Sequence changes in a minibinder against ferric uptake regulation protein

Target, ferric uptake regulation protein: MAQHTDLDTLKQQFADFLKRKKYRNTQERYKVLDRIAELDRHFSADELYVYMNTHGDRISRATIYSTLDLLTKCNILMKHRFQGDSAHYELSSRMPDHDHLICIECGRITEFREKTIDEIRQRVSEELGFRPLSHSLQIFAVCKDPVNCEYNKGE

Starting binder: GMTPLELARFLMPDVDPNDDQALGDLREYLASQAEPGDEALRREYDEAYEQAKREREARRAAQ

This is the structural model for those sequences.
């Protein structure tokens, strides 16, 4: 997926998926996609709900939850279960750029890219007889200095 | 996470009770939270949908 996939391309991809799977093609679902593209970061369903209602979109929670599910199924979004209570989402176009390191105590999520992980994906897949397409790696850790953790200083 | 019933109760109030398609979409969304092959959990989500729907109908009738 290109890093700068434009919104019109995403909308066409979503429309094709909805038609192929015989889901309703409602304007509310495209409004959700518009707002996701504006955010261009990780978000939870609740964050998106608040964001959209602040913009006056008047979108139900049910519509948001179901649309996030559909966008994940057609690979426009990646769903992460970093830690605990709620899923977080981001545009899949961001995924070739990074993996995630999660503090299990404070919840800090740090994006990183390490080329050696890419190489391991390739080698292991080929050794086992597969052609690799992607990977998703999460590292769970604790902050070395939780008292001085920048994430905790403002929260 | 929310239990199946907690999730159904959380989502049901925002759905227009006269929009059968939206209600169907909610039902399918809830059922889809069970992994393929986990029919017991799928039934739990279906039951949660029906319970939440009955609860909303009872509340509206009492108003």

All structures and effects on binding reported here come from computation, not experiment.

Variant 1. G24L+A62N alters binder Gly24 in helix 2 and binder Ala62 in helix 3, neither in steady contact with the target. In the prediction, this looks like a step backward from the parent sequence (the best design so far, here the starting binder). No reliable pose emerges, and the contacts do not explain the loss.

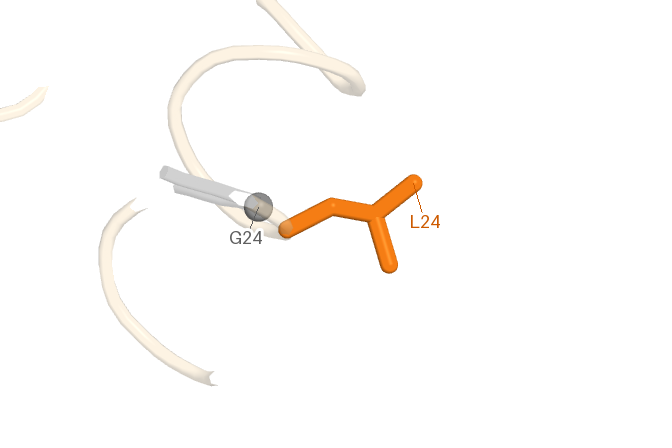
G24L, with no target residue near enough to draw; close-ups show old side chains in gray, new ones in orange and target residues in blue. These views use one predicted model apiece and draw its polar contacts as dashes; the text follows the consensus of the predictions, so the two can differ.

Variant 2. Q21E+D25A changes helix 2, where Gln21 rests against target Arg24 and Asp25 forms salt bridges with target Arg24 and Arg29. This binder is predicted to fall far short of the parent sequence. Its placement is uncertain. Alanine cannot pair with the arginines, and a new carboxylate at position 21 apparently does not compensate.

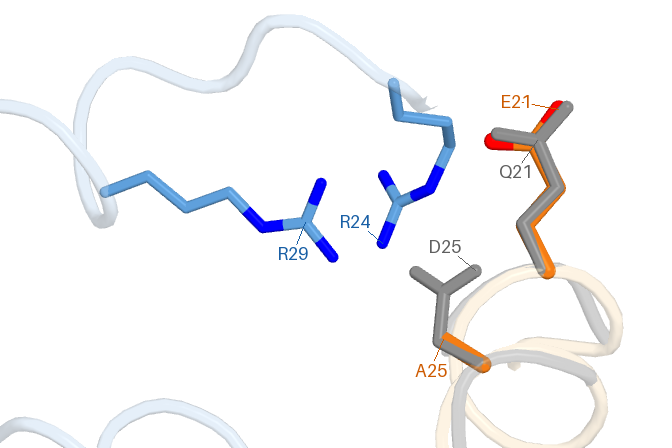
Q21E+D25A overlaid on the parent pose, with target Arg24 and Arg29.

Variant 3. D25V+Y29F replaces the same aspartate and helix 2 residue Tyr29, which lies against target Tyr65, Ser66 and Asp69. Carrying these changes, the binder is severely impaired in modelled binding. It has no dependable pose, possibly because this polar surface needs the lost carboxylate, the lost hydroxyl or both.

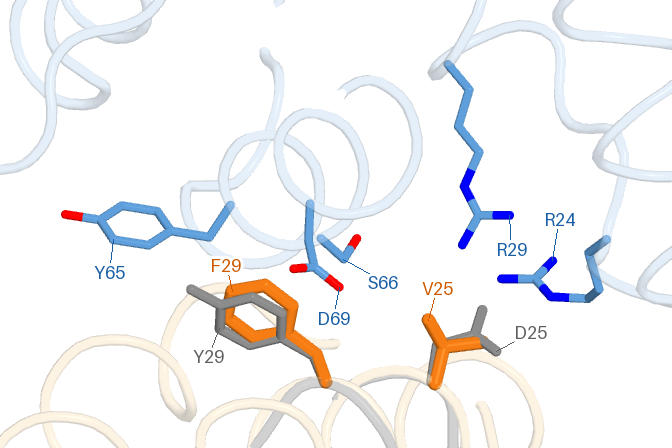
D25V+Y29F overlaid on the parent pose, with target Arg24, Arg29, Tyr65, Ser66 and Asp69.

Variant 4. F10T+L11V alters helix 1, where Phe10 and Leu11 both contact target Arg61 and Tyr65, and Leu11 also meets target Ala62. The effect is a large drop in predicted affinity. The complex is poorly defined. Short, β-branched side chains probably reach this patch less well and may also weaken the helix.

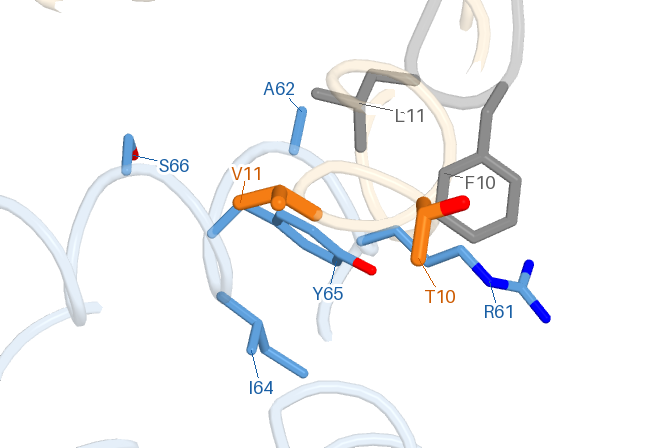
F10T+L11V overlaid on the parent pose, near target Arg61, Ala62 and Tyr65.

Variant 5. F10I+L11M+Y29H changes three binder residues that pack around target Tyr65. Computationally, the mutant looks like a major setback. It cannot be placed with confidence. Positions 10 and 11 remain hydrophobic, so their shape may matter, although the smaller ring of His29 could equally be responsible.

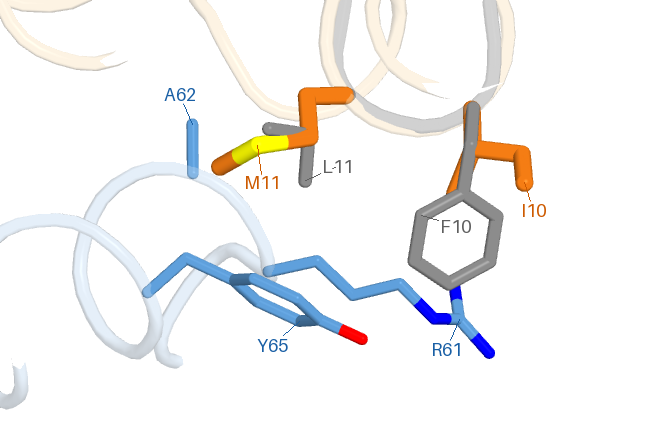
F10I+L11M overlaid on the parent pose, with target Arg61, Ala62 and Tyr65.

Variant 6. V15M+D25L+Y29F replaces loop residue Val15, which grazes target Ala62, along with the arginine-pairing Asp25 and the packing residue Tyr29. The binder is expected to underperform the parent sequence by a wide margin. No clear binding mode results. As in variant 3, the loss of polar groups from helix 2 is a plausible cause.

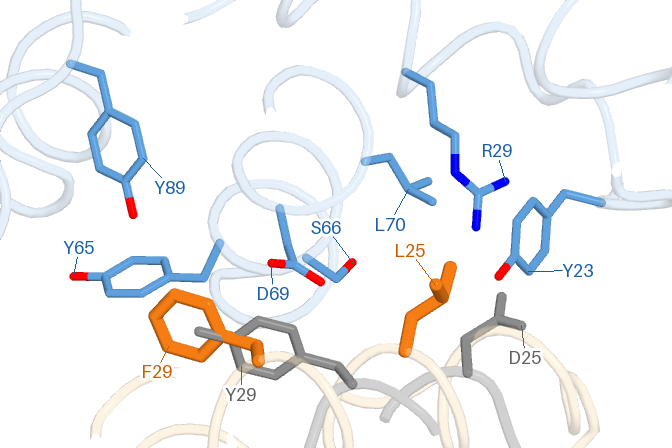
D25L+Y29F, with target residues including Arg29, Tyr65, Ser66 and Asp69.

Variant 7. D25E+Y29R lengthens the acid facing target Arg24 and Arg29 and puts a cation in place of the ring beside target Asp69. With this pair, computed binding is greatly impaired. The pose is unresolved. Keeping the charge at position 25 is not enough here, suggesting that aspartate's reach, the aromatic ring or both matter.

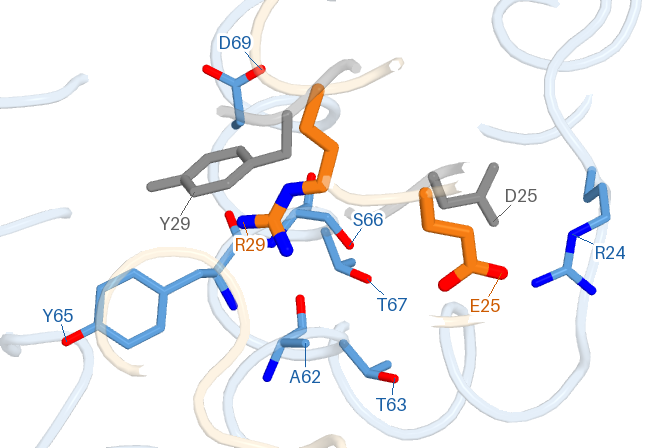
D25E+Y29R overlaid on the parent pose, near target Arg24, Thr63, Tyr65 and Asp69.

Variant 8. L7V+D14P changes Leu7 in helix 1, which brushes target Tyr65, and loop residue Asp14, which contacts target Ser60 and holds target Arg61 by a salt bridge and a hydrogen bond to its backbone. Predicted affinity stays about the same, and the parent sequence is kept. Neither new residue makes steady contact, but the pose shifts: binder Gln21 meets target Thr26, and binder Asp25 packs and hydrogen-bonds with target Thr63. These gains may offset the losses.

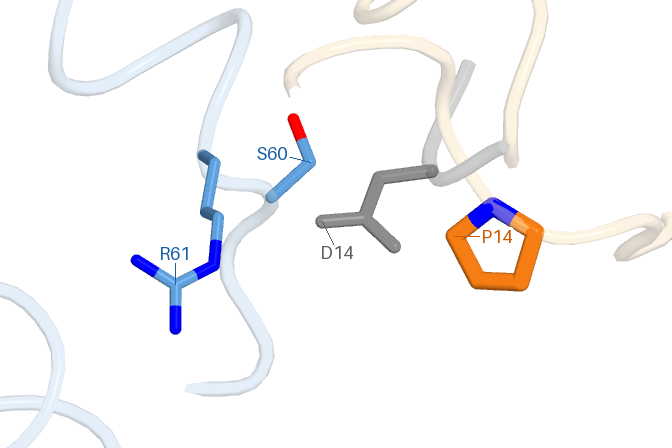
D14P, with target Ser60 and Arg61.

Variant 9. Q21D+G24L changes Gln21, which leans on target Arg24, and Gly24, a turn further along helix 2 and without a steady partner. In the model, this looks like an improvement, and it becomes the parent sequence. Binder Asp21 and Leu24 both pack against target Arg24, and binder Leu26 reaches target Ala62. Extra packing and negative charge near the arginine may help. Since G24L also appears in variant 1, leucine alone cannot be credited.

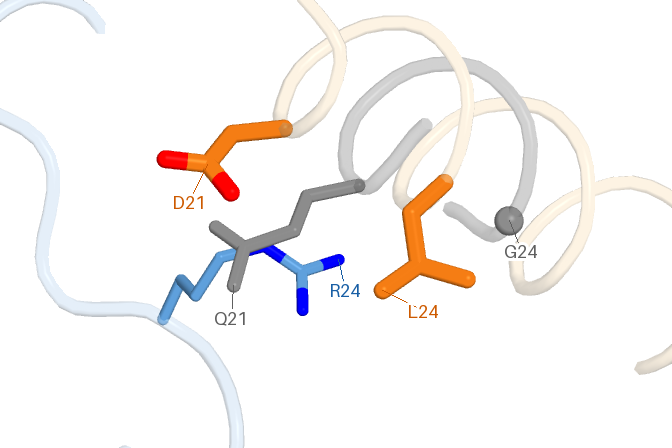
Q21D+G24L, with target Arg24.

Variant 10. D25K+E28K reverses two charges on helix 2: Asp25 pairs with target Arg24 and Arg29, and binder Glu28 with target Arg24. This variant is predicted to bind far less well than the parent sequence. No credible pose is found, probably because the lysines replace attraction to the arginines with repulsion.

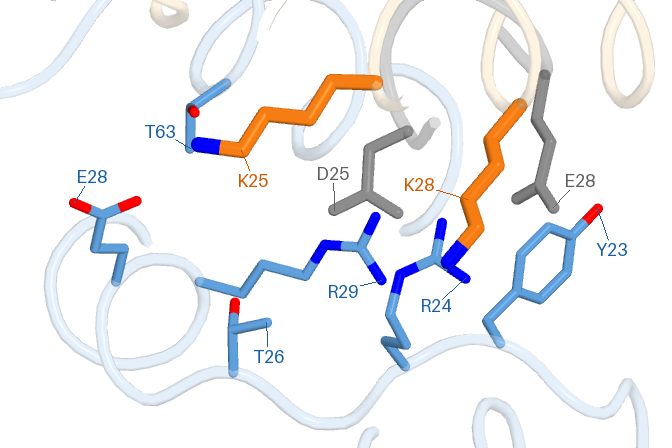
D25K+E28K overlaid on the parent pose, near target Arg24, Glu28, Arg29 and Thr63.

Variant 11. F10L+L11A+D14N shrinks the helix 1 pair that covers target Arg61 and Tyr65, and neutralizes Asp14, a salt-bridge partner of that arginine. Carrying these changes, the binder is much weaker in predicted binding. Its position is indeterminate. Because variant 8 tolerates losing Asp14, reduced hydrophobic packing is the likelier cause.

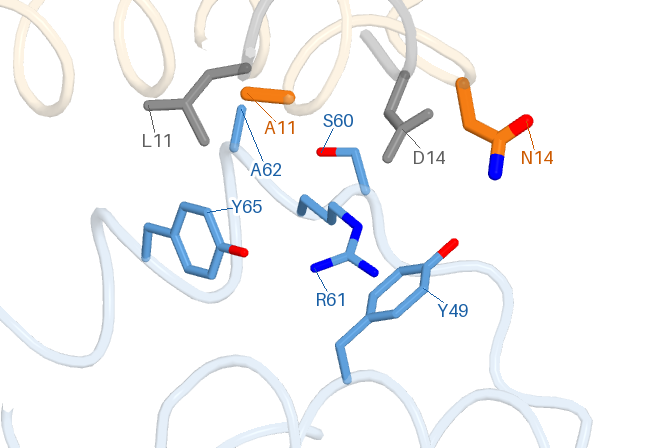
L11A+D14N, with target Tyr49, Ser60, Arg61, Ala62 and Tyr65.

Variant 12. D14N+D21N+L26V alters Asp14, beside target Ser60 and Arg61, and helix 2 residues Asp21 and Leu26, which touch target Arg24 and Ala62, respectively. Together these changes sharply lower computed affinity. No reliable complex is obtained. Less negative charge near the arginines or a shorter side chain at position 26 could account for this.

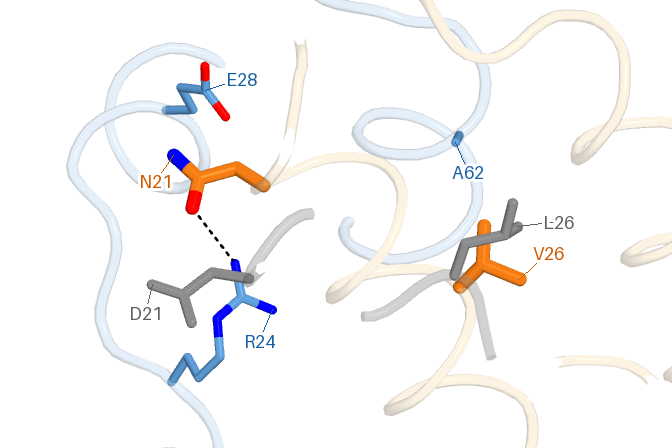
D21N+L26V, with target Arg24, Glu28 and Ala62.

Variant 13. V15A+E39P changes loop residue Val15, in marginal contact with target Ser60 and Ala62, and Glu39 in helix 3, which has no steady target contact. The prediction points to a large improvement, and both changes are carried forward. Neither new residue engages the target steadily, but binder Asp25 gains packing and a hydrogen bond with target Thr63. Binder Leu11, Asp14 and Asp21 lose packing against target Ala62, Ser60 and Arg24, respectively, and Asp21 nears the like-charged target Glu28. These contacts hardly explain so large a gain; an indirect effect on binder conformation is possible.

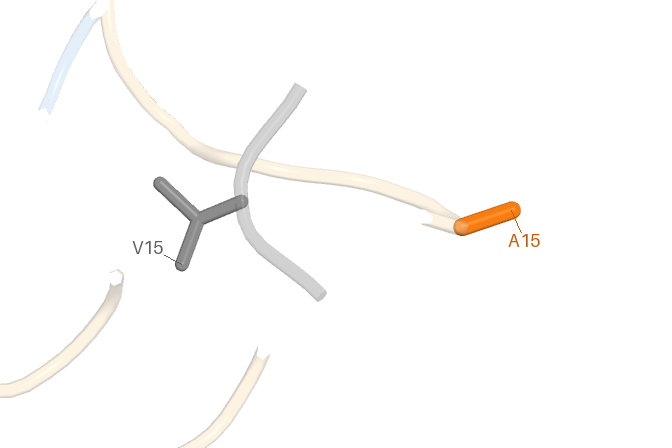
V15A, with the earlier binder overlaid on the variant's pose and no target residue near enough to draw.

Variant 14. T3S+R9K makes conservative changes at Thr3 in the N-terminal loop and Arg9 in helix 1, both without steady target partners. The binder is predicted to roughly match the parent sequence, which is retained. Ser3 and Lys9 also lack such contacts, which probably explains the indifference.

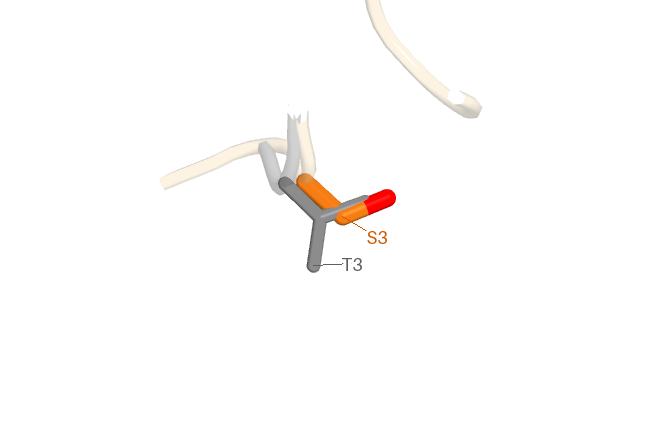
T3S, with no target residue near enough to draw.

Variant 15. L11M+D21T replaces Leu11, which sits against target Arg61 and Tyr65, and Asp21, now salt-bridged to target Arg24 near target Glu28. With these changes, expected binding is greatly impaired relative to the parent sequence. Met11 contacts target Ala62 and Tyr65 but not Arg61, while Thr21 only skims target Arg24, Thr26 and Glu28. A looser hold on either arginine may be responsible.

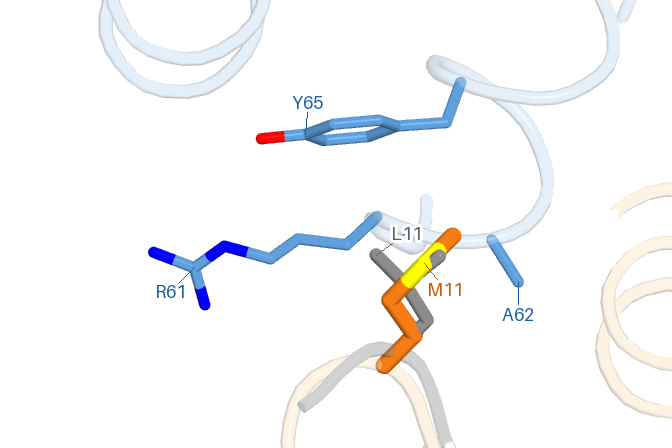
L11M, with target Arg61, Ala62 and Tyr65.

Variant 16. F10Y+P13E+L24A changes Phe10, which contacts target Arg61 and Tyr65; Pro13 in helix 1, which has no steady partner; and Leu24, which rests on target Arg24. The combination raises predicted affinity and is adopted. Tyr10 packs against target Arg61 and hydrogen-bonds to it and to target Asp46, Glu13 forms a salt bridge with the same arginine, and Ala24 still touches target Arg24. Binder Leu11 regains packing with target Ala62 and adds a hydrogen bond between their backbones, while binder Asp14 hydrogen-bonds to target Tyr49. The polar network around target Arg61 plausibly explains the gain, though no change is tested alone.

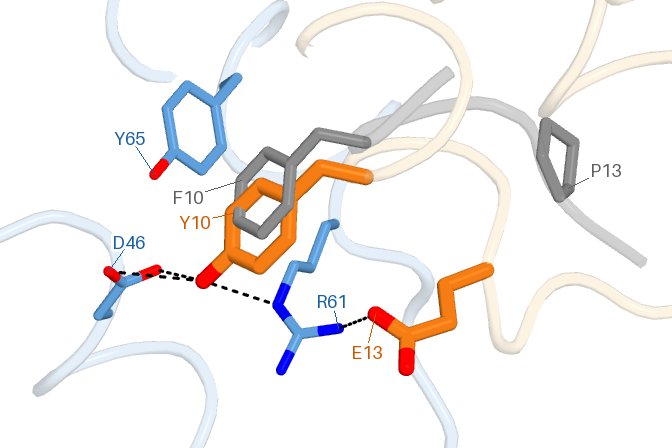
F10Y+P13E, with target Asp46, Arg61 and Tyr65.

The best design overall is variant 16, which carries F10Y+P13E+V15A+Q21D+G24A+E39P relative to the starting binder. It is predicted to bind far better than that binder, with a confidently modelled interface.

Final sequence: GMTPLELARYLMEDADPNDDDALADLREYLASQAEPGDPALRREYDEAYEQAKREREARRAAQ

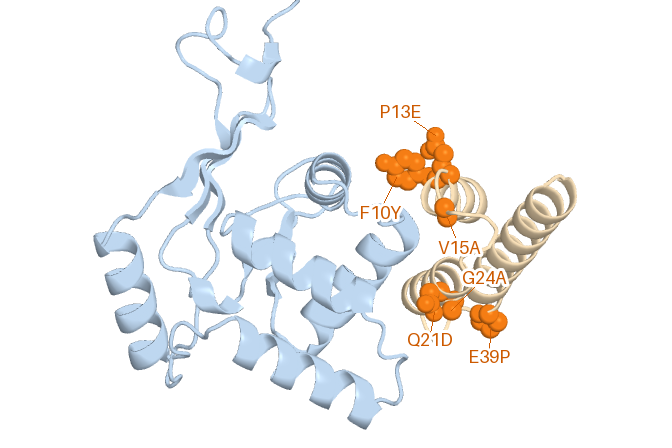
The final complex, with the target pale blue, the binder pale orange and side chains that differ from the start as orange spheres.

The predictions favor a binder that meets this target's arginines with acids and packs bulky side chains around its Tyr65. On helix 2, Asp21, Asp25 and Glu28 pair with target Arg24, and the latter two also with target Arg29. Asp25 additionally hydrogen-bonds to target Thr63, and Tyr29 covers target Tyr65, Ser66 and Asp69, with Ser32 hydrogen-bonding to that aspartate. On helix 1, the preferred set is Tyr10, Leu11 and Glu13, which surround target Arg61 with a hydrogen-bonding ring, a hydrophobic side chain and a negative charge. Alanine suffices at binder position 24, and Ala15 with Pro39 is favored despite making no steady contact.

The predictions argue against removing or reversing the helix 2 acids, shrinking positions 10 and 11, or replacing Tyr29. Every variant that alters binder Leu11, Asp25 or Tyr29 fares far worse in the model, even with a similar side chain, although each also carries other changes.